Sequential side-chain replacements in a nanobody against the C-terminal domain of Spo0A

The target is the C-terminal domain of the bacterial sporulation initiation factor Spo0A, the DNA-binding part of a master regulator of spore formation. All structures below, and every gain, loss or neutral result, are computational estimates and not laboratory measurements.

Target sequence: MRKIREQIYQDLRKLGLADSYYGEKFLYLALEIIQEEPTRLCCISKQIYPEIAKQYDTNIVCVERNLRTFISKLWETGHYEYFEKLAGKTLNKKPSNGEFLDIMSMYLENVDE

The binder is a nanobody of 119 residues, numbered sequentially along the chain.

Starting binder sequence: EVQLVESGGGVVQPGGSLRLSCAASGSISSIDQLAWYRQAPGKQRELVALITSDGKSGSADSVKGRFTISRVNAKDTVYLQMNSLRPEDTALYYCYMRDKEGGITYDYWGQGTLVTVSS

Here is the predicted structure of the unmutated complex.
């Protein structure tokens, strides 16, 4: 079974975004938390961001901002190809942090063989 | 292929209650993730509540304390108990199921049931 980090990292390398943003590391940890406890998707600011903030010795505002910035960069770089791959449909708007985490968690279950 | 049929939507006054049901055409006992999503006019679809096979559940902050998701495996049915309804809860409510079979993940969506909260 591949680690979440390995599965996403290859996609990010193809987009030229791997190892470029703090938000990348926060994304990996968020998805690991969701994989262990999917109900946390229901309230990411209370159920996910604090754990990330604790592990990276930062605060929830910083976690939110870095994730949002990274997702924005992903949207600008690969919005039709990558996000359609993740969601299985065309997205008309850039997803919020919570929407993106939901989409990505669904995608990761589909590629875990 | 599993089919999901929602029911229980309707028109209700603010402060009222509704119970949404989602009947699955197959067994839900092994299904890990069952959820309710909603989509209001002009908005994106949002996760409202999620329940896993071990019975652990959660609900979005916007409905916390008011909405409760539950599952009755013997009936192959998922429920959403909606209390203290507000006009902003008006939306089309979708049942969602994730089934993993033979290493392949299948996502199933219902057609939706409309909830209107208005005086």
């Amino acid at each position: 079974m591949r680690k979440i980090r390995e599965q996403i990292y290859q996609d990010l390398r193809k987009l030229g975004l791997a190892d470029s943003y703090y938000g990348e590391k926060f994304l990996y940890l968020a998805l690991e938390i969701i994989q262990e406890e999917p109900t946390r998707l229901c309230c990411i600011s209370k159920q996910i961001y604090p754990e990330i903030a604790k592990q990276y010795d930062t605060n929830i505002v910083c976690v939110e901002r870095n994730l949002r910035t990274f997702i924005s960069k992903l949207w600008e770089t690969g919005h039709y190809e990558y996000f359609e791959k993740l969601a299985g449909k065309t997205l008309n708007k850039k997803p919020s942090n919570g929407e993106f985490l939901d989409i990505m968690s669904m995608y990761l279950e589909n590629v875990d063989e | 292929e599993v089919q999901l049929v929602e029911s229980g939507g309707g028109v209700v006054q603010p402060g009222g209650s509704l119970r949404l049901s989602c009947a699955a055409s197959g067994s839900i006992s092994s299904i890990d993730q069952l959820a309710w999503y909603r989509q209001a006019p002009g908005k994106q679809r949002e996760l409202v509540a999620l329940i896993t096979s071990d019975g652990k559940s959660g609900s979005a902050d916007s409905v916390k304390g008011r909405f409760t998701i539950s599952r009755v495996n013997a009936k192959d049915t998922v429920y959403l108990q909606m209390n203290s309804l507000r006009p902003e809860d008006t939306a089309l409510y979708y049942c969602y199921m994730r089934d993993k079979e033979g290493g392949i993940t299948y996502d199933y969506w219902g057609q939706g049931t409309l909830v209107t909260v208005s005086s």

The site on the target combines two surfaces. One, around Glu37, Pro38, Thr39, Leu41, Cys42, Cys43 and Lys46, is largely nonpolar but edged with charge. The other, running from Lys93 to Asn110, holds several acidic residues (Glu99, Asp102, Glu109) around the nonpolar Met106. In the starting model, the binder's CDR2 covers the first surface: leucine 50 lies against Pro38 and Thr39, threonine 52 against Pro38, and lysine 56 forms a salt bridge with Glu37. CDR3 covers the second: tyrosine 96 rests on Met106, and arginine 98 and lysine 100 lie near Glu109. Framework residues tyrosine 37 and aspartate 61 add a hydrogen bond to Asp102 and a salt bridge with Lys46. This starting binder is the first baseline.

The first candidate carries the replacement aspartate 107 to asparagine, late in CDR3, where the aspartate makes only slight contact with Asn110 of the target. With this replacement applied, binding to the target is presumably enhanced, and the candidate becomes the baseline. Asparagine 107 has no steady target contact, so the gain does not come from a new one; removing a negative charge near an acidic surface may help.

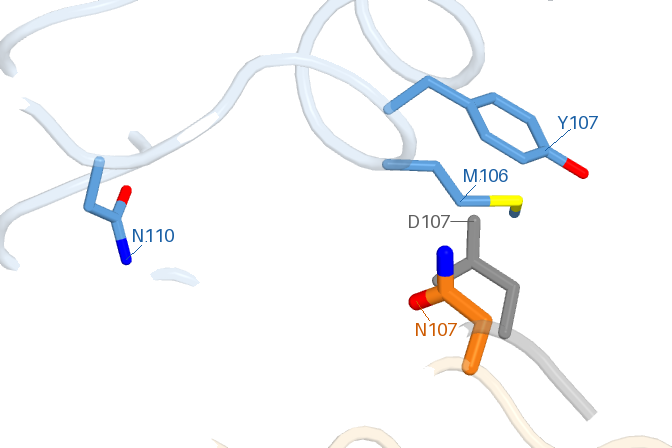
Close-up of aspartate 107 to asparagine, with the old side chain in gray, the new one in orange and target residues Met106, Tyr107 and Asn110 in blue. Here and below, any dashes link polar atoms that lie close in one sampled model; only those that persist from model to model count as bonds in the text.

The second candidate combines lysine 56 to arginine in CDR2 with arginine 98 to asparagine in CDR3. In the baseline, lysine 56 pairs with Glu37 and arginine 98 grazes Ser105. Mutant: both replacements; predicted classification: strongly affinity-reducing. The baseline stands. The new interface is not modelled reliably, so neither residue's contacts can be read. Arginine keeps the positive charge at 56, so loss of charge there cannot be the cause, and the two effects remain unseparated.

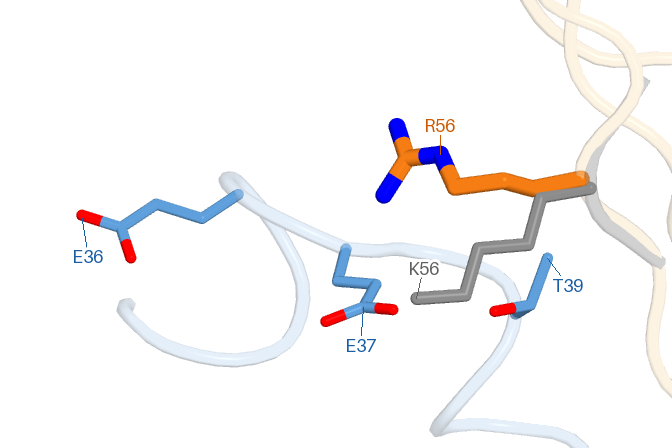
Close-up of lysine 56 to arginine, with target residues Glu36, Glu37 and Thr39.

The third candidate carries lysine 56 to asparagine, glycine 58 to asparagine and lysine 100 to threonine. Lysine 56 holds its salt bridge with Glu37, glycine 58 lies lightly against Thr39 and Cys42, and lysine 100 sits at the edge of Asp112. The predicted grip of this variant on the target loosens greatly, and the baseline is kept. No dependable contacts emerge for the new residues. Two positive charges near acidic target residues are lost, which probably contributes, though the share of each replacement is unknown.

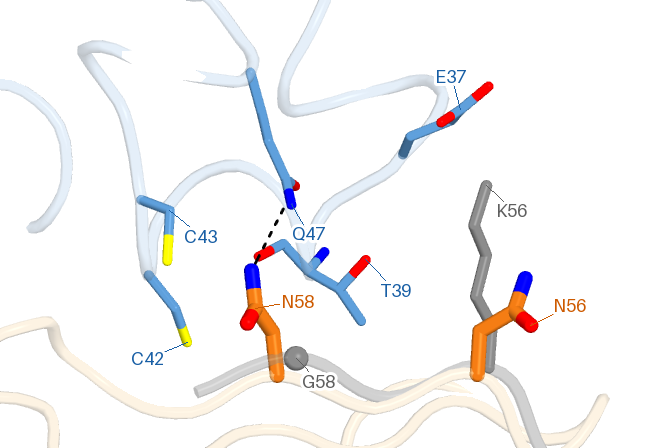
Close-up of glycine 58 to asparagine and lysine 56 to asparagine, with target residues Glu37, Thr39, Cys42, Cys43 and Gln47.

The fourth candidate pairs leucine 50 to isoleucine with lysine 56 to histidine. Leucine 50 covers Pro38 and Thr39, while lysine 56 again pairs with Glu37. With both applied, binding is presumably much reduced, and the baseline does not change. The model does not settle on a trustworthy interface. Histidine is mostly uncharged at neutral pH and so likely a weaker partner for Glu37, but the change at 50 may matter too.

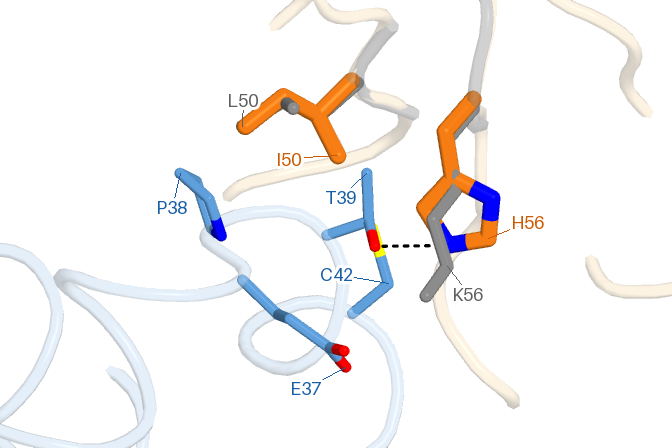
Close-up of leucine 50 to isoleucine and lysine 56 to histidine, with target residues Glu37, Pro38, Thr39 and Cys42.

The fifth candidate leaves lysine 56 alone and carries glycine 58 to tyrosine, serine 59 to isoleucine and lysine 100 to threonine. Glycine 58 lightly meets Thr39 and Cys42, serine 59 brushes Cys42, and lysine 100 reaches the edge of Asp112. Mutant: all three replacements; predicted classification: strongly affinity-reducing. The baseline remains. The new contacts are too uncertain to interpret; a large tyrosine in place of glycine may crowd the surface, but no single replacement can be blamed.

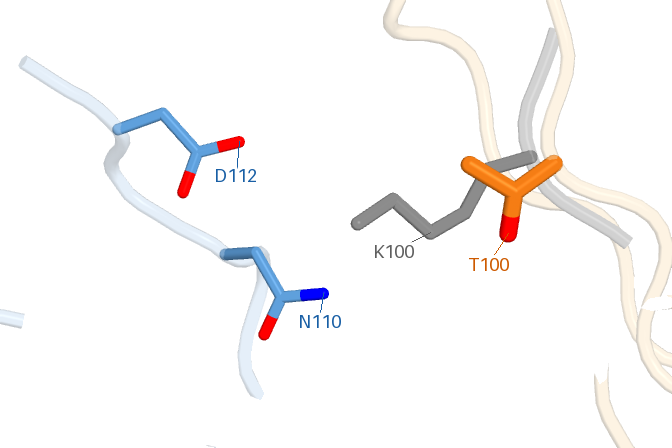
Close-up of lysine 100 to threonine, with the variant laid onto the earlier design's pose and target residues Asn110 and Asp112 shown.

The sixth candidate is a single replacement, leucine 50 to aspartate, at the CDR2 residue that covers Pro38 and Thr39. The modelled grip of the variant on the target loosens greatly, and the baseline is retained. No reliable placement is found for the aspartate. A charged side chain is likely a poor substitute for a nonpolar one against proline.

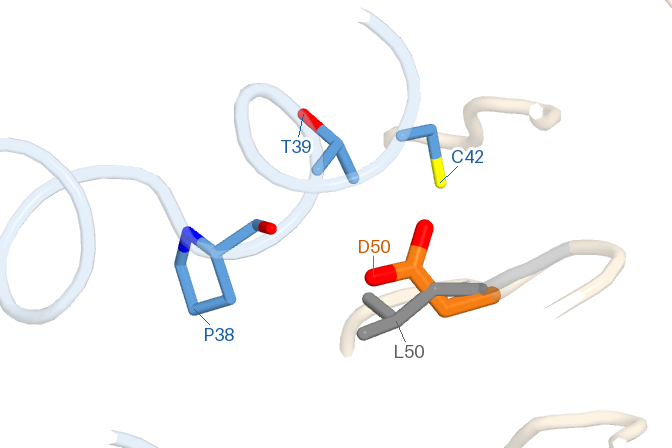
Close-up of leucine 50 to aspartate, with the variant laid onto the earlier design's pose and target residues Pro38, Thr39 and Cys42 shown.

The seventh candidate carries threonine 105 to lysine in CDR3, where threonine has a marginal contact with Asn110. With this replacement applied, binding is presumably maintained, and the baseline is not replaced. Lysine 105 forms a salt bridge with Glu109, and glutamine 44 gains a hydrogen bond to the backbone of Lys93. The opposite charges suit each other, yet the added contacts bring no predicted net gain.

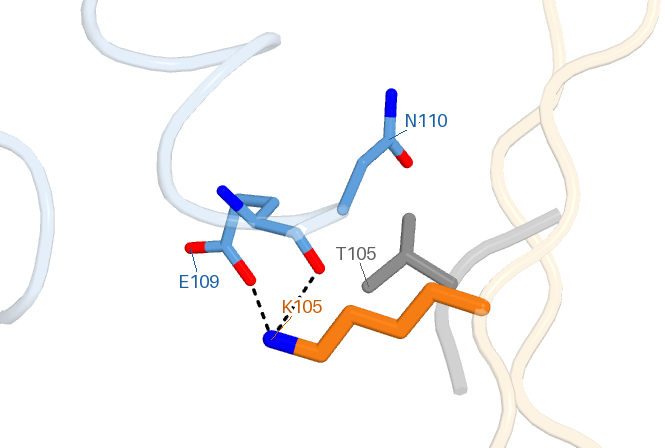
Close-up of threonine 105 to lysine, with target residues Glu109 and Asn110.

The eighth candidate combines leucine 50 to phenylalanine, glycine 58 to asparagine and serine 59 to histidine. Leucine 50 covers Pro38 and Thr39; glycine 58 and serine 59 make light contact around Cys42. Mutant: all three replacements; predicted classification: strongly affinity-reducing. The baseline holds. The interface is not resolved with confidence. All three side chains grow, so crowding is a plausible cause, without showing which one matters most.

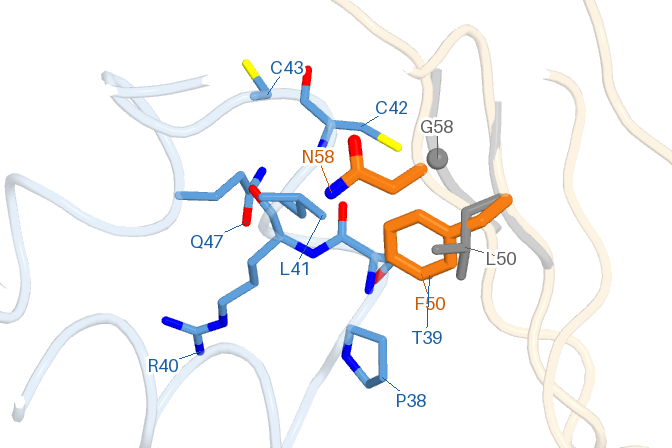
Close-up of leucine 50 to phenylalanine and glycine 58 to asparagine, with the variant laid onto the earlier design's pose and target residues Pro38, Thr39, Arg40, Leu41, Cys42, Cys43 and Gln47 shown.

The ninth candidate joins serine 59 to asparagine with arginine 98 to valine. Serine 59 brushes Cys42, and arginine 98 lightly meets Ser105. The predicted grip of the variant loosens, and the baseline continues. The new contacts cannot be assigned. Valine removes a positive charge from an acidic neighborhood, a likely but unproven contributor beside the change at 59.

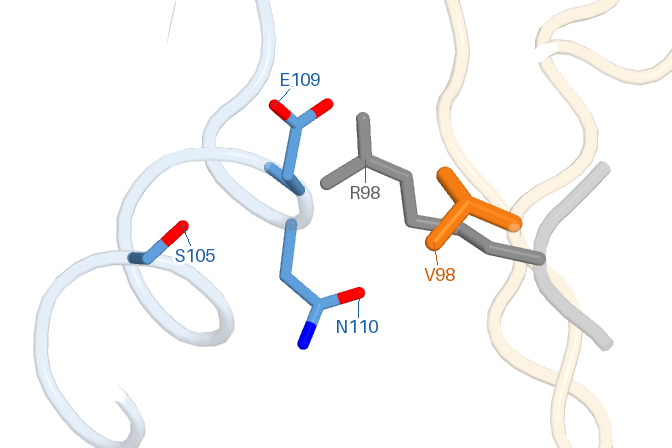
Close-up of arginine 98 to valine, with target residues Ser105, Glu109 and Asn110.

The tenth candidate is leucine 50 to tyrosine alone, again replacing the contact with Pro38 and Thr39. With it applied, binding is presumably much reduced, and the baseline stays. No dependable pose shows where the tyrosine goes. Its larger, partly polar ring probably does not fit the space that leucine fills.

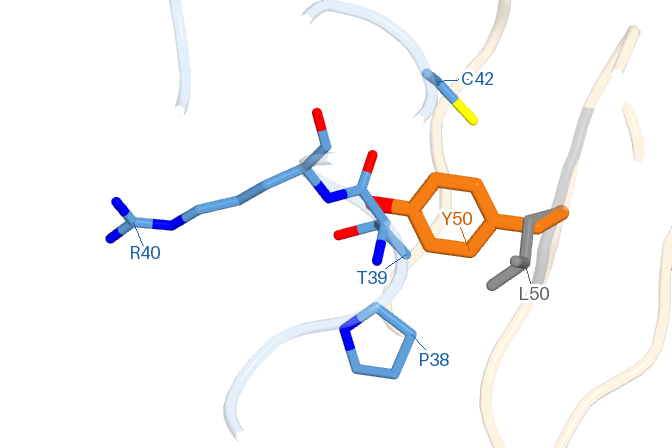
Close-up of leucine 50 to tyrosine, with the variant laid onto the earlier design's pose and target residues Pro38, Thr39, Arg40 and Cys42 shown.

The eleventh candidate carries leucine 50 to aspartate, serine 59 to asparagine and tyrosine 96 to tryptophan. The old residues meet Pro38 and Thr39, Cys42, and Met106 respectively. Mutant: all three replacements; predicted classification: strongly affinity-reducing. The baseline is unchanged. The new contacts are unclear, but aspartate 50 alone already gives a large predicted loss, so this result says little about tryptophan 96.

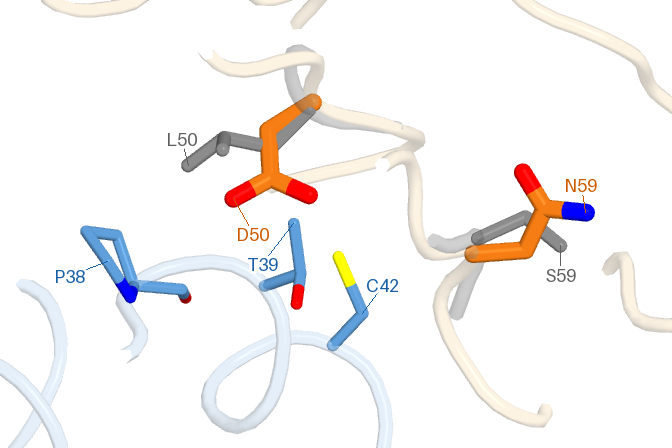
Close-up of leucine 50 to aspartate and serine 59 to asparagine, with the variant laid onto the earlier design's pose and target residues Pro38, Thr39 and Cys42 shown.

The twelfth candidate is glycine 58 to alanine alone, where glycine has only light contact with Thr39 and Cys42. The modelled grip of the variant tightens, and alanine 58 joins the baseline. It now sits firmly against Thr39 and Cys42. Elsewhere, glutamine 44 gains a hydrogen bond to the backbone of Lys93, and arginine 98 a salt bridge with Glu109. The small nonpolar methyl group likely adds contact without crowding.

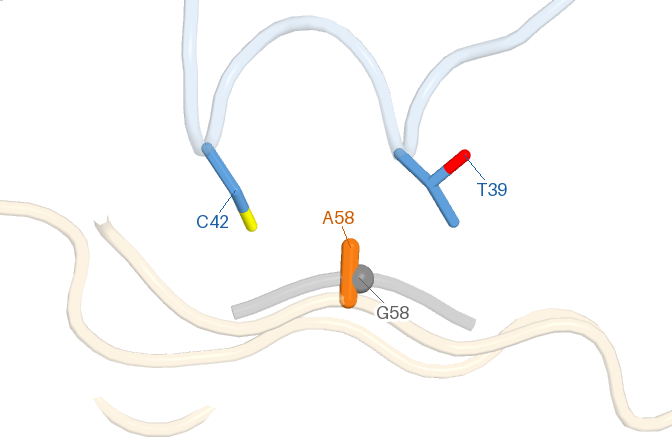
Close-up of glycine 58 to alanine, with target residues Thr39 and Cys42.

The thirteenth candidate pairs threonine 52 to glutamate with threonine 105 to asparagine. Threonine 52 lies against Pro38, and threonine 105 lightly meets Glu109 and Asn110. With both applied, binding is presumably much reduced, and the baseline persists. The new interface is not modelled with confidence. A charged glutamate is probably ill suited to Pro38, although the replacement at 105 is not ruled out.

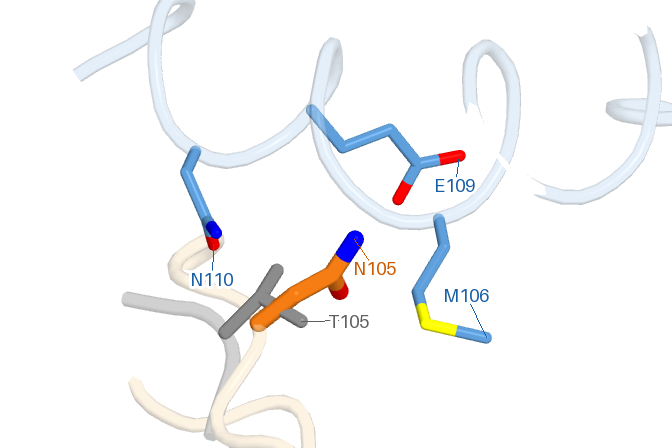
Close-up of threonine 105 to asparagine, with the variant laid onto the earlier design's pose and target residues Met106, Glu109 and Asn110 shown.

The fourteenth candidate combines aspartate 32 to glutamate, isoleucine 104 to threonine and threonine 105 to lysine. Aspartate 32 and isoleucine 104 have no steady target contact; threonine 105 lightly meets Glu109 and Asn110. Mutant: all three replacements; predicted classification: affinity-enhancing. All three enter the baseline. Lysine 105 forms a salt bridge with Glu109, threonine 104 still has no steady contact, and glutamate 32 lies near Glu109, a like charge. The salt bridge may help, but lysine 105 alone was neutral in an earlier baseline, so the gain belongs to the combination.

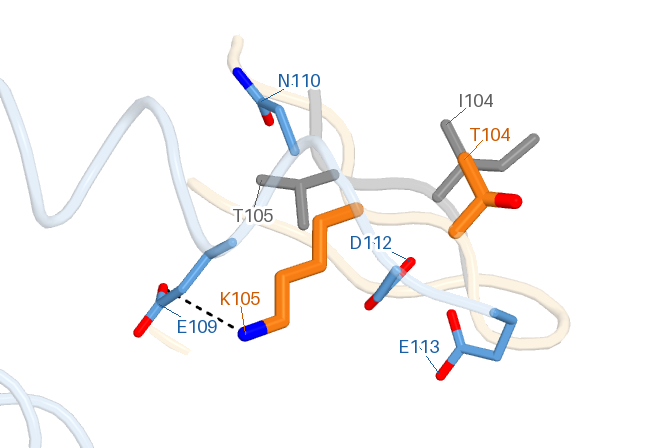
Close-up of threonine 105 to lysine and isoleucine 104 to threonine, with target residues Glu109, Asn110, Asp112 and Glu113.

The fifteenth candidate is tyrosine 96 to glutamate, at the CDR3 residue resting on Met106. The predicted grip of the variant loosens, and the baseline is kept. Glutamate 96 has no steady target contact, and a new salt bridge between arginine 98 and Asp102 does not make up for it. The loss of an aromatic surface against methionine is the likely reason.

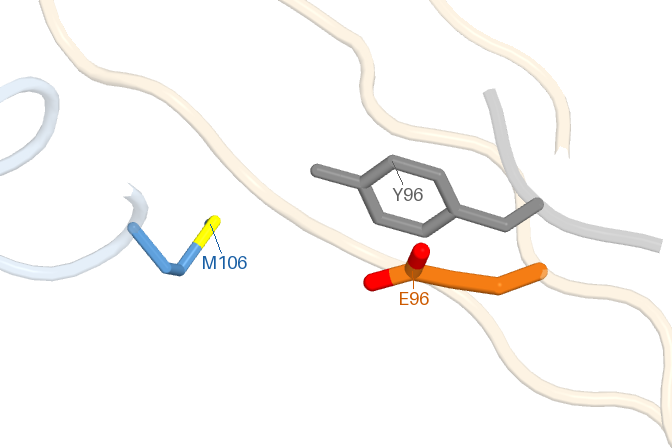
Close-up of tyrosine 96 to glutamate, with target residue Met106.

The sixteenth candidate is glycine 103 to alanine, at a CDR3 position just within reach of Glu113. With it applied, binding is presumably reduced, and the baseline stands. Alanine 103 makes slight contact with Asp112 and Glu113, so the contacts do not explain the loss.

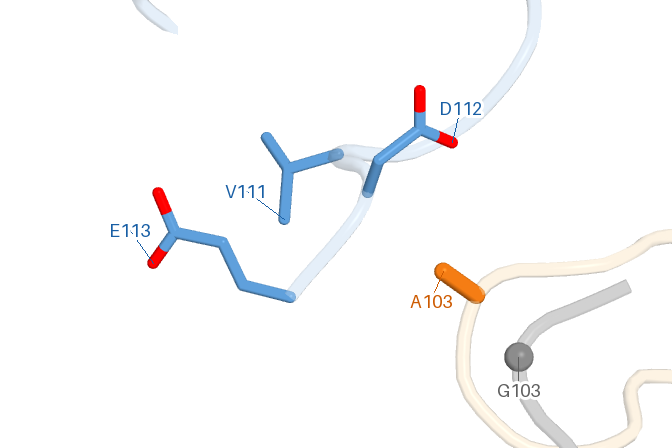
Close-up of glycine 103 to alanine, with target residues Val111, Asp112 and Glu113.

The seventeenth candidate joins isoleucine 28 to leucine in CDR1 with glutamate 101 to valine in CDR3. Neither old residue has a steady target contact. Mutant: both replacements; predicted classification: affinity-enhancing. Both are carried forward. Neither new residue has a steady contact either, so the contacts leave the gain unexplained and its source undivided.

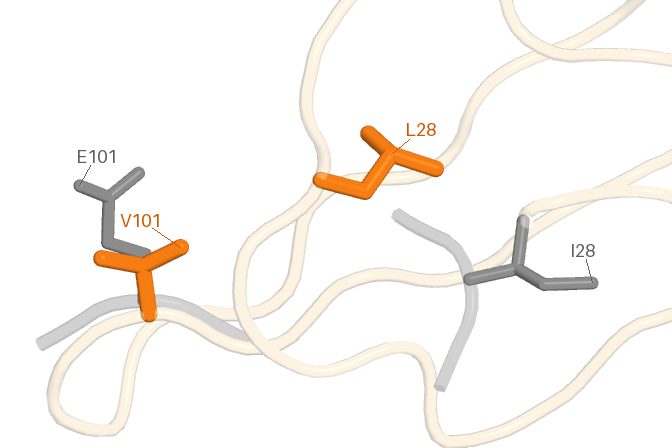
Close-up of isoleucine 28 to leucine and glutamate 101 to valine, with the old binder laid onto the new pose and no target residue close enough to be drawn.

This last candidate is the best overall, with a predicted affinity far better than that of the starting binder. It carries asparagine 107, alanine 58, glutamate 32, threonine 104, lysine 105, leucine 28 and valine 101.

Final binder sequence: EVQLVESGGGVVQPGGSLRLSCAASGSLSSIEQLAWYRQAPGKQRELVALITSDGKSASADSVKGRFTISRVNAKDTVYLQMNSLRPEDTALYYCYMRDKVGGTKYNYWGQGTLVTVSS

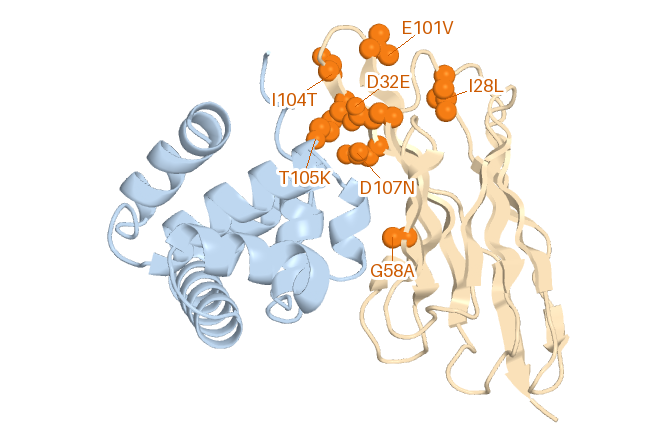
The whole final complex, with the target in pale blue, the binder in pale orange and the side chains that differ from the start as orange spheres.

Taken together, the predictions favor a binder that meets each surface with matching chemistry. Against Pro38 and Thr39, they favor leucine at 50: aspartate and tyrosine each fail alone, while isoleucine and phenylalanine fail only in combinations. Threonine 52 is best kept beside Pro38, though glutamate there is tested only with a second change. Opposite Glu37, lysine 56 is the safe choice; arginine, asparagine and histidine all appear in poor candidates, never alone. Position 58, facing Thr39 and Cys42, favors a small alanine, while asparagine and tyrosine there accompany large losses. Serine 59 is also best left alone, with the same doubt.

On the acidic surface, an aromatic tyrosine 96 suits Met106, and a charged glutamate does not. Arginine 98 appears worth keeping, and so does lysine 100, though neither is tested in isolation. Lysine at 105 is compatible with Glu109 but is not shown to improve binding by itself. Glycine 103 is better unchanged. What to avoid, then, is charge against the proline surface, bulk at 58 and the loss of positive charge near the target's acids. The gains at 107 and in the pair 28 and 101 come without steady new contacts, a reminder that a contact list does not capture everything the predictions reward.